# Design review: an antibody Fv against a HicB-like antitoxin

The target is a bacterial protein containing a HicB-like antitoxin domain.

Target sequence: MGKTRAYKVIFEPAEEGGYTVYVPSLPGCISEGDTYEEALANVKEAIKGWIEVSEQFGDEIPQSDVIVDVVEISLSDEQTA

Starting Fv, with the heavy chain (HC) and light chain (LC) each numbered sequentially: VH: QVQLVESGGGVVQPGRSLRLSCAASGFTFSNNHMHWIRQSPGKGLEWVAIILFGGGKKYYADSVKGRFTISRDNSKNTLYLQMNSLRAEDTAVYYCAKQKDYFRDSSKAMDVWGQGTTVTVSS VL: DIQMTQSPSTLSTSVGDRVTITCRASQSVDDKLAWYQQKPGKAPKLLIYKASTLESGVPSRFSGSGSGTEFTLTISSLQPDDFATYYCQQEAKGYTFGQGTKLEIK

Predicted complex (target, then binder):
């Protein structure tokens, strides 16, 4: 029985449809899919492939410690400000 | 057909630099970890470096750490090895190699190799 | 660092013979072991990965066995095309190749 690890991932809609997905805590770990479900499955495999090399070289596996937040800003009207 | 073609080898004096290239075709380059391996008459096969499929992580053999830099340009399907401060013991045939697909197989074996490019470091 | 030691260094044998080449690791590599074949002037070619799994397109006369620290490559009936140098490689902790075994015609 293996342990479950969790990583925050960022889904970006692709111009041609579907999604590109990247993993902020794992540099260069990026995947894509034609649907949300396909992109999710693909990024899970990419994470596994990325982590395998860290384990092979005895590195600590990065933890998913990023914080995602929403900030609001006010912008001036270009012509009325 | 899966193919890797190295270039950039040559004869150089100690202390000089060379940049090797490896052109990839016939597979999705951006999905694969890539390696450099070298071979010399005295030392046989020696693993040199790995770069992960997205380029975000790299590892080196102790013998080249700090002098060599592996890199990739996934938009050009090309792997590079920048070799600085070259020494006589760096004289070898340099191979690029593709690791087996992580999503197809759990093996980390190198299933496709280029034909190699020769680097000779001599006074 | 995991050191890989092959034996013998050179093996002289005849077509049709059964050949066994041994690779020993300085510490356990589980099944994380590959075998490569290399002919003069050519790049290495993957034969076997995960100790015993045959790479696609490799003749079935090649087989691999072992786990942990001791591994063997077997050629059941040697063919003329099999005269080459053979390397083992561990992939459990970094990457380390054996010194090679040269297989020569008698």
């Amino acid at each position: 029985m293996g342990k479950t690890r969790a990583y925050k991932v960022i889904f970006e809609p692709a111009e041609e449809g579907g999604y590109t997905v990247y993993v902020p805590s794992l540099p260069g770990c990026i995947s894509e899919g034609d649907t949300y479900e396909e992109a999710l499955a693909n990024v899970k495999e990419a994470i596994k492939g990325w982590i395998e090399v860290s384990e092979q070289f005895g590195d600590e596996i990065p933890q998913s410690d990023v914080i995602v937040d929403v900030v609001e800003i006010s912008l001036s009207d270009e012509q009325t400000a | 057909q899966v193919q890797l073609v190295e270039s950039g080898g040559g004869v150089v004096q100690p202390g000089r630099s060379l940049r090797l290239s490896c052109a990839a075709s016939g597979f999705t380059f951006s999905n694969n970890h890539m390696h450099w391996i070298r071979q010399s008459p005295g030392k046989g096969l020696e693993w040199v470096a790995i770069i992960l499929f997205g380029g975000g992580k790299k590892y080196y053999a102790d013998s080249v750490k700090g002098r060599f830099t592996i890199s990739r340009d996934n938009s050009k399907n090309t792997l590079y090895l920048q070799m600085n401060s070259l020494r006589a013991e760096d004289t070898a045939v340099y191979y690029c190699a593709k690791q087996k697909d992580y999503f197809r197989d759990s093996s980390k074996a190198m299933d496709v190799w280029g034909q190699g490019t020769t680097v000779t470091v001599s006074s | 660092d995991i050191q890989m030691t092959q034996s013998p260094s050179t093996l002289s044998t005849s077509v049709g013979d059964r050949v066994t080449i041994t690779c020993r690791a300085s510490q356990s590599v589980d099944d994380k072991l590959a075998w490569y074949q290399q002919k003069p002037g050519k790049a290495p070619k993957l034969l076997i990965y995960k100790a015993s799994t045959l790479e696609s397109g490799v003749p079935s006369r090649f087989s691999g066995s072992g786990s942990g620290t001791e591994f063997t490559l077997t050629i059941s009936s040697l063919q003329p095309d099999d005269f080459a140098t053979y390397y083992c490689q561990q992939e459990a902790k970094g990457y380390t190749f054996g010194q090679g075994t040269k297989l020569e015609i008698k």

None of these binders has been made or assayed; all structures and outcomes are predictions.

## HC K57N and LC V29I/A92D

The mutant HC K57N with LC V29I/A92D ranks far worse than the starting design, which remains the template, meaning the best design so far. HC Lys57, in CDR-H2, lies against target Trp50 and forms a salt bridge with target Asp59, while the two LC positions make little or no contact. The mutant has no reliable pose to inspect, but a short, neutral asparagine cannot keep that salt bridge, making K57N the likeliest cause.

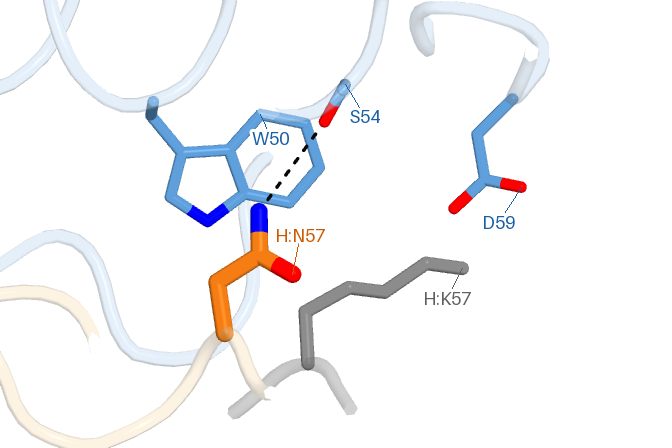
HC K57N, with the old side chain in gray, the new one in orange, and target Trp50, Ser54 and Asp59 in blue. Throughout, dashed lines are the polar contacts of just the one model drawn; only those that persist from model to model count as bonds in the text.

## HC G54S/Y59D/Y102G and LC G94A

Combining HC G54S/Y59D/Y102G with LC G94A also ranks far worse, and the complex cannot be modelled with confidence. In the template, HC Tyr59 rests on target Val53 and Phe57 and hydrogen-bonds to target Asp59, while HC Tyr102 covers target Glu45, Ala46 and Gly49. Removing both rings and putting a carboxylate beside target Asp59 probably explains much of the drop.

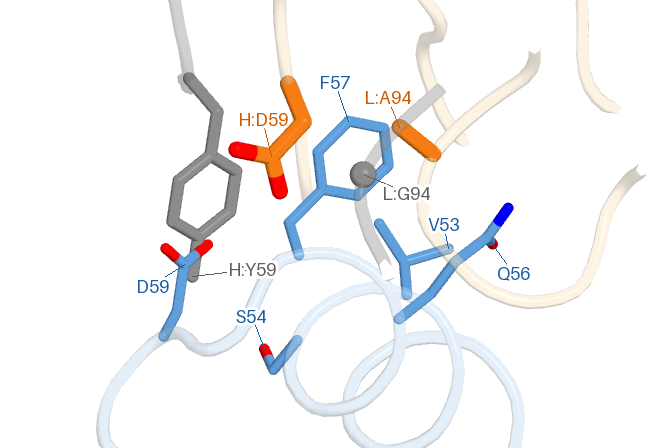
HC Y59D and LC G94A near target Val53, Gln56, Phe57 and Asp59.

## HC L52M/G54A and LC A92G/K93R

With HC L52M/G54A and LC A92G/K93R, the design ranks worse. HC Leu52 sits against target Trp50 and Val53; methionine keeps the tryptophan but trades the valine for target Gly49. Next door, HC Phe53 loses target Cys29 and Trp50, and HC His33 loses its hydrogen bond to the target Gly49 backbone. HC Lys57 and Tyr102 gain contacts, but apparently not enough to offset the disturbed CDR-H2 packing.

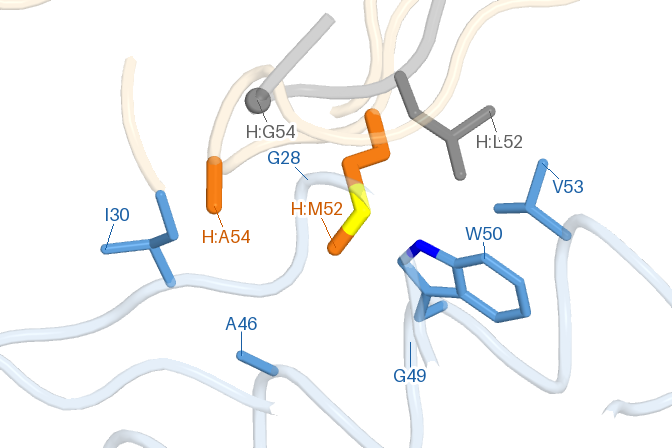
HC L52M/G54A with target Gly28, Ile30, Gly49, Trp50 and Val53.

## HC G56I/F103Y/D105G and LC K93Y

HC G56I/F103Y/D105G with LC K93Y ranks better and becomes the template. HC Gly56 only grazes the target loop at Pro27 and Gly28, whereas isoleucine supplies a nonpolar side chain that packs against it. In CDR-H3, HC Tyr103 settles onto target Glu45, which the phenylalanine hardly reaches. HC position 105 and LC position 93 gain no contacts. The added packing plausibly helps, as may removing an aspartate against an acidic target, but no single mutation can take the credit.

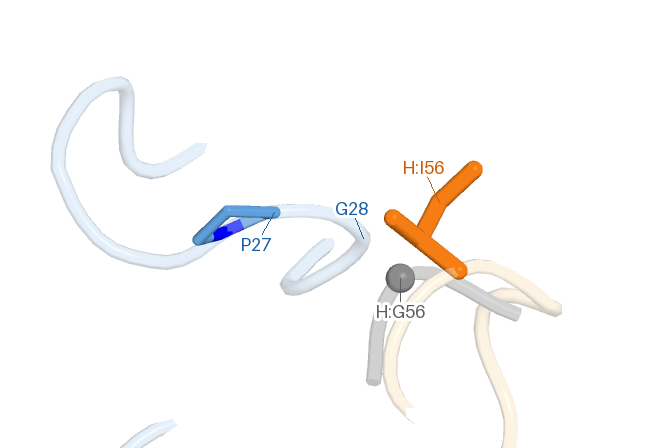
HC G56I beside target Pro27 and Gly28.

## HC F53L and LC A92R/Y93F/Y95W

Against the new template, HC F53L with LC A92R/Y93F/Y95W ranks far worse and yields no dependable pose. HC Phe53 normally spans target Cys29, Ala46 and Trp50, and LC Tyr95 fits against target Gln56 and Phe57. Leucine may underfill the first site and tryptophan may crowd the second, though these effects cannot be separated.

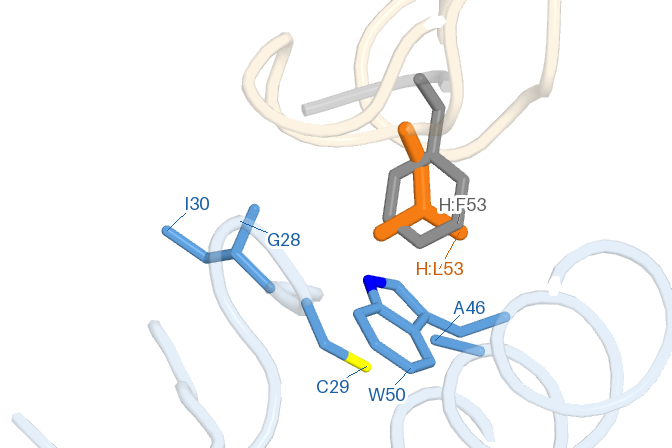
HC F53L among target Cys29, Ile30, Ala46 and Trp50.

## HC L52K/Y102M and LC A92Y/Y95F

The mutant carrying HC L52K/Y102M and LC A92Y/Y95F ranks far worse. Its placement on the target is uncertain, so any explanation rests on the template. Lysine would bring a charge to the nonpolar surface of target Trp50 and Val53, where shedding water is costly. Methionine also replaces the flat ring that HC Tyr102 lays on the target helix.

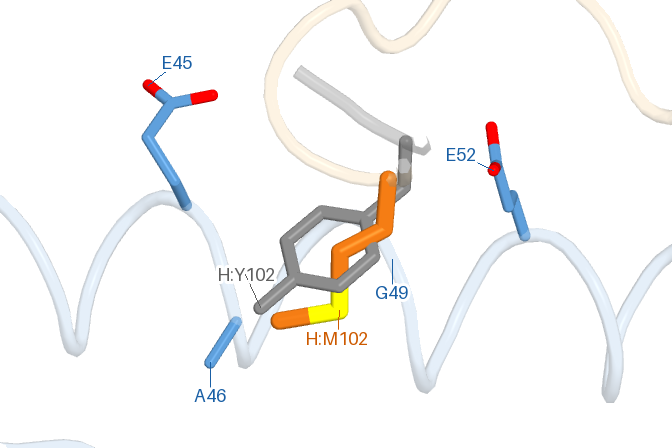
HC Y102M, overlaid on the template's pose, with target Glu45, Ala46, Gly49 and Glu52.

## HC I56V and LC A92D/G94I

HC I56V with LC A92D/G94I ranks about the same, so the template stays. Valine, branched like isoleucine, preserves the packing on target Pro27 and Gly28. LC Ile94 keeps the backbone hydrogen bonds that glycine makes to target Gln56 and adds contact with target Phe57. LC Asp92 stays at the margin, and its tolerance here supports the suspicion that HC K57N harmed the first mutant.

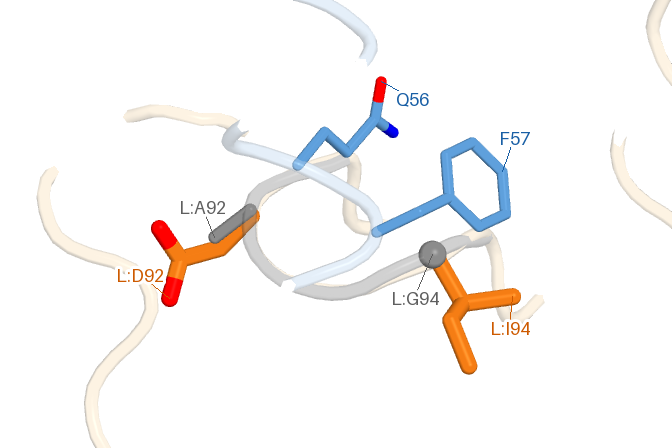
LC A92D/G94I next to target Gln56 and Phe57.

## HC L52W/G54Q and LC A92G

Introducing HC L52W/G54Q and LC A92G makes the design rank far worse, with no trustworthy model of the complex. Tryptophan is hydrophobic but much larger than the leucine fitted against target Trp50 and Val53. Glutamine adds further bulk where HC Gly54 skims target Gly28. Crowding in CDR-H2 is a reasonable inference.

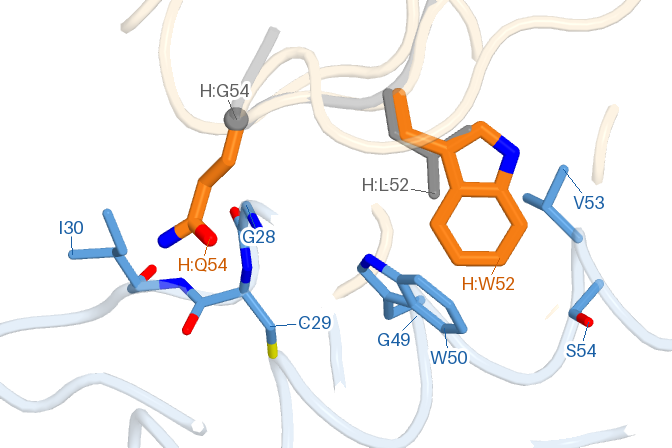
HC L52W/G54Q, overlaid on the template's pose, with target Gly28, Ile30, Trp50 and Val53.

## HC G54N/I56G/K57S and LC Y95F

HC G54N/I56G/K57S together with LC Y95F ranks far worse. No convincing pose emerges, but the mutations remove both the HC Ile56 side chain that meets target Pro27 and Gly28 and the HC Lys57 charge that pairs with target Asp59. LC Phe95 also lacks the tyrosine hydroxyl near target Gln56. Any of these losses could contribute.

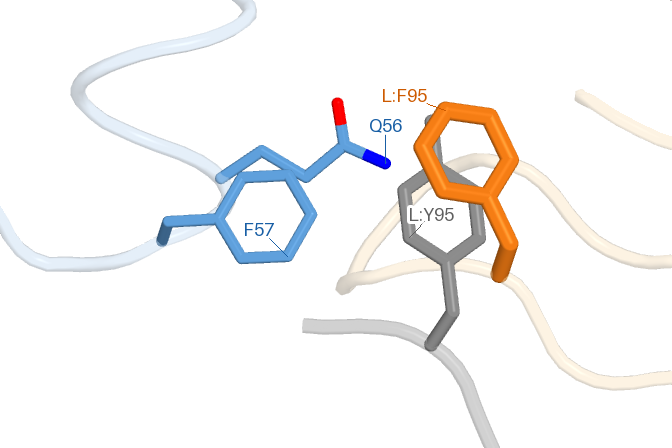
LC Y95F beside target Gln56 and Phe57.

## HC L52P/F53L and LC Y93R/Y95R

The combination of HC L52P/F53L and LC Y93R/Y95R likewise ranks far worse and leaves the binding mode unresolved. HC Leu52 and Phe53, which pack around target Trp50, change together, and proline may also distort their loop. On the LC, arginine puts a flexible, charged group where the Tyr95 ring meets target Phe57.

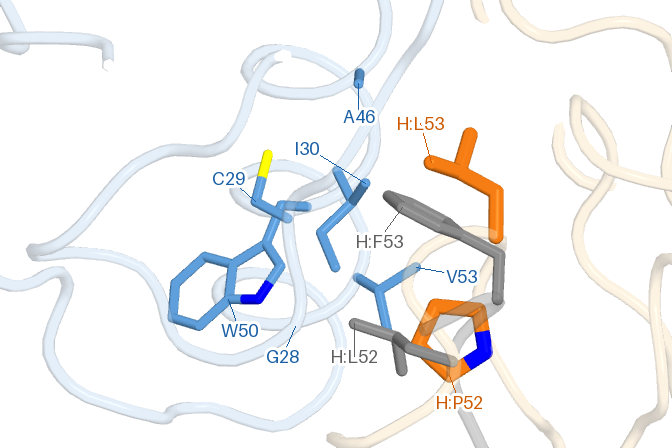
HC L52P/F53L with target Cys29, Ala46, Trp50 and Val53.

## HC R104S and LC E91R

The pair HC R104S and LC E91R ranks better, and both mutations are carried forward. HC position 104 has no stable contact before or after, and LC position 91 keeps its backbone hydrogen bond to target Gln56. The changes lie elsewhere: LC Tyr95 gains a hydrogen bond to target Gln56 and HC Tyr103 reaches target Asn42. Meanwhile, HC Lys108 leaves target Glu52 and Gln56, and HC Tyr102 leaves target Gly49. This exchange does not clearly explain the gain, though removing a negative charge near target Glu52 may help.

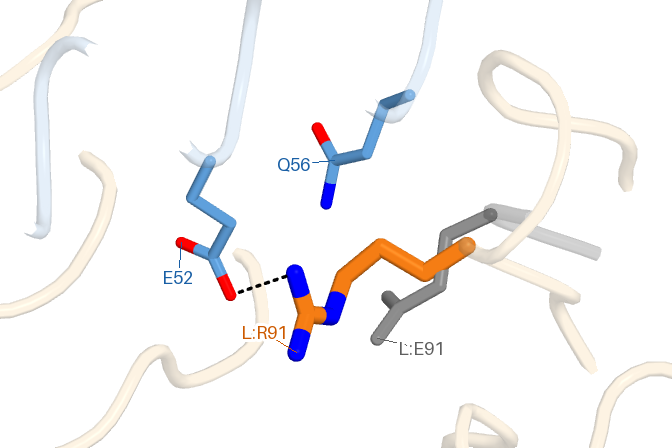
LC E91R with target Glu52 and Gln56.

## HC Y59N/G105S

HC Y59N/G105S ranks worse than the updated template. HC Asn59 still hydrogen-bonds to target Asp59 and touches target Phe57, but loses the tyrosine's packing on target Val53 and Asp59. HC Ser105 only brushes target Glu52, and HC Lys57 picks up target Ser54. Since the hydrogen bond survives, the result suggests that the ring of HC Tyr59 matters in its own right.

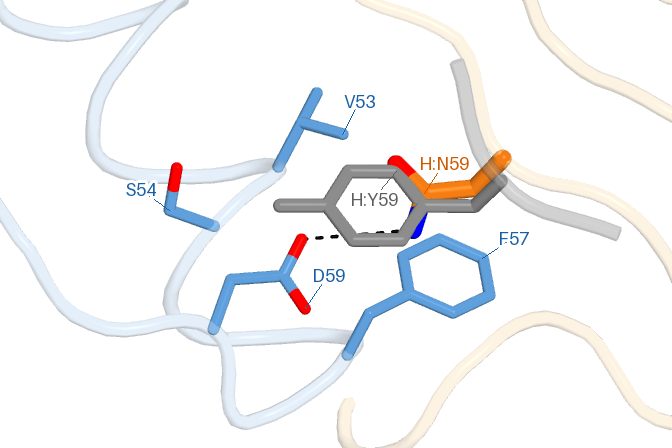
HC Y59N near target Val53, Ser54, Phe57 and Asp59.

## HC L52M/I56V/G105E and LC Y93R

With HC L52M/I56V/G105E and LC Y93R, the mutant ranks worse. The contacts do not show why: HC Met52 retains target Trp50 and Val53, HC Val56 retains target Pro27 and Gly28, and the other two positions remain peripheral. Methionine's flexibility or an added negative charge in CDR-H3 could be responsible. Both mutants with HC Met52 fall behind, but both also carry LC Arg93.

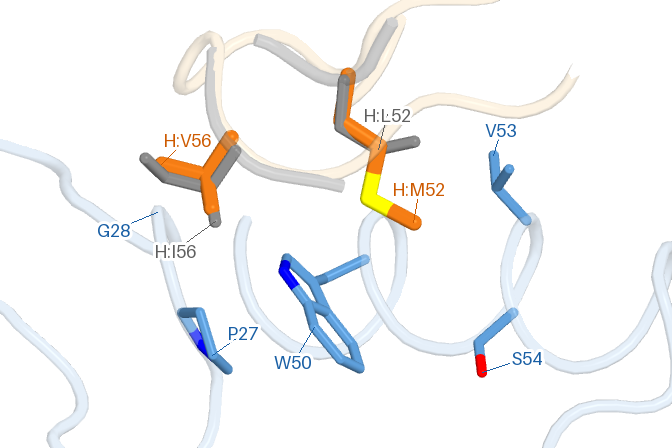
HC L52M/I56V with target Pro27, Gly28, Trp50 and Val53.

## HC F53N/I56G/G105P and LC Y95F

HC F53N/I56G/G105P plus LC Y95F ranks far worse. HC Asn53 exchanges packing on target Cys29 and Ala46 for a hydrogen bond to the target Ile30 backbone, and HC Gly56 scarcely reaches target Pro27 and Gly28. LC Phe95 keeps target Phe57 but loses both the hydrogen bond and the packing with target Gln56. HC Pro105 now meets target Lys48 and Glu52, and HC Gly54 forms a backbone hydrogen bond with target Gly28, yet these additions seem poor substitutes for what is lost.

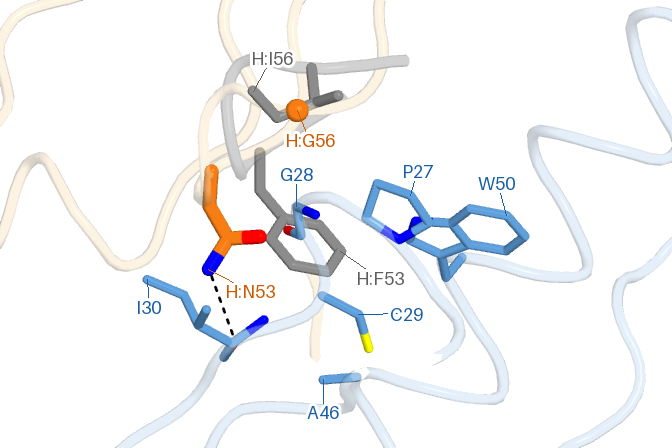
HC F53N/I56G with target Pro27, Gly28, Cys29, Ile30 and Ala46.

## HC I50K/Y102L/Y103R and LC G94R

The design ranks far worse with HC I50K/Y102L/Y103R and LC G94R. HC Lys50 touches target Val53 as isoleucine does, but brings a charge to a nonpolar contact. HC Leu102 largely loses the tyrosine's packing on target Glu45 and Ala46, and HC position 103 shifts from target Asn42 to Glu45. LC Arg94 keeps the backbone bond to target Gln56 and adds target Phe57. A partly buried lysine and the lost CDR-H3 rings are plausible costs.

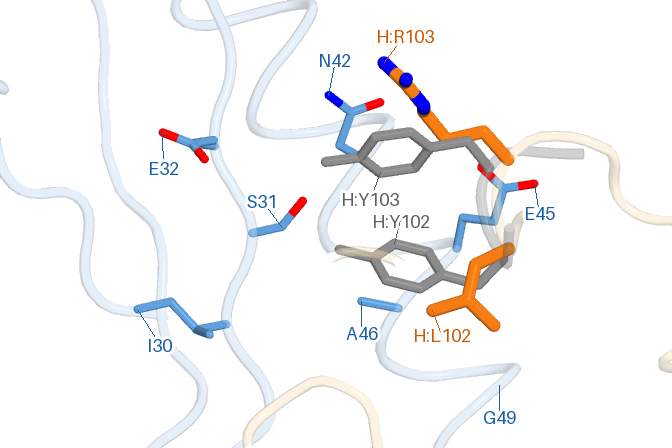
HC Y102L/Y103R near target Asn42, Glu45, Ala46 and Gly49.

## HC Q99L and LC T53S/R91L

HC Q99L with LC T53S/R91L ranks better and takes over as the template. Neither HC position 99 nor LC position 53 contacts the target steadily, and LC Leu91 makes the same backbone hydrogen bond to target Gln56 as arginine. HC Ser106 gains a hydrogen bond to target Glu52, while HC Tyr103 loses target Asn42. The benefit may be indirect, through the shape of CDR-H3, and a positive charge at LC position 91 appears unnecessary.

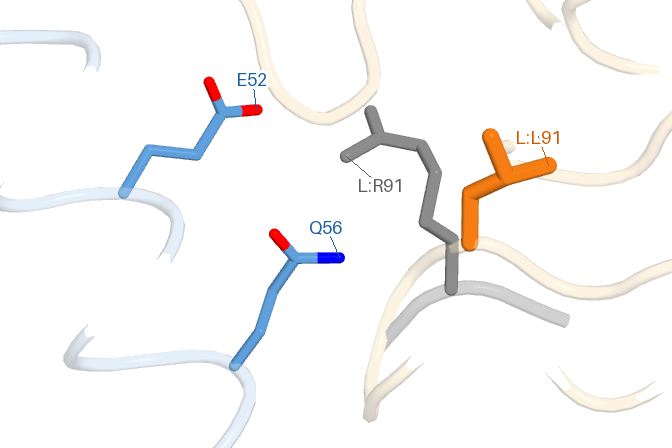
LC R91L with target Glu52 and Gln56.

## HC G56I/Q99L/F103Y/R104S/D105G and LC T53S/E91L/K93Y

These accumulated mutations give the best design overall. It ranks far better than the start, and its interface is predicted with confidence.

Final sequence: VH: QVQLVESGGGVVQPGRSLRLSCAASGFTFSNNHMHWIRQSPGKGLEWVAIILFGGIKKYYADSVKGRFTISRDNSKNTLYLQMNSLRAEDTAVYYCAKLKDYYSGSSKAMDVWGQGTTVTVSS VL: DIQMTQSPSTLSTSVGDRVTITCRASQSVDDKLAWYQQKPGKAPKLLIYKASSLESGVPSRFSGSGSGTEFTLTISSLQPDDFATYYCQQLAYGYTFGQGTKLEIK

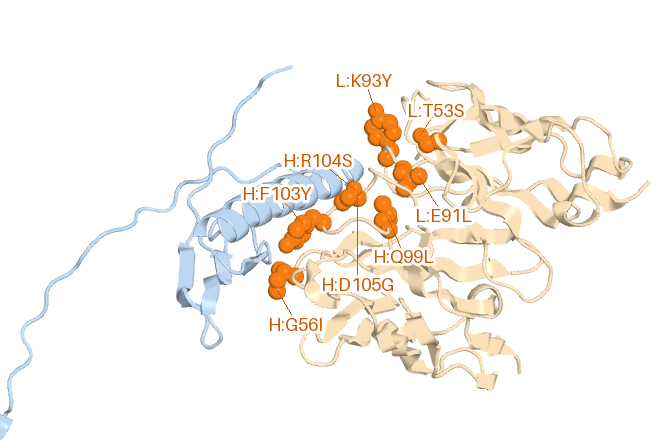
The whole final complex, with the target in pale blue, the binder in pale orange, and side chains that differ from the start as orange spheres.

## What the predictions favor

The predictions favor closely fitted nonpolar and aromatic side chains over target Trp50, Val53 and Phe57. HC His33, Trp47, Ile50 and Leu52 cover this patch, and HC Phe53 extends it toward target Cys29 and Ala46. At its edge, target Asp59 is best met by the positive charge of HC Lys57 and the ring and hydroxyl of HC Tyr59. A branched residue at HC position 56, isoleucine or probably valine, suits target Pro27 and Gly28.

Target Gln56 is held by LC Tyr95 and the backbone of LC positions 91 and 94, where side chains have more freedom. In CDR-H3, the final model has HC Tyr103 on target Glu45 and Ala46, with the small HC Gly105 and Ser106 hydrogen-bonding to target Glu52.

The rankings argue against charges at HC positions 50 and 52, replacing HC Leu52 or Lys57, and giving up HC Phe53, Tyr59, Tyr102 or LC Tyr95. Extra acidic residues facing this acidic surface also look unpromising. Every mutant combines several mutations, so each of these preferences remains an inference.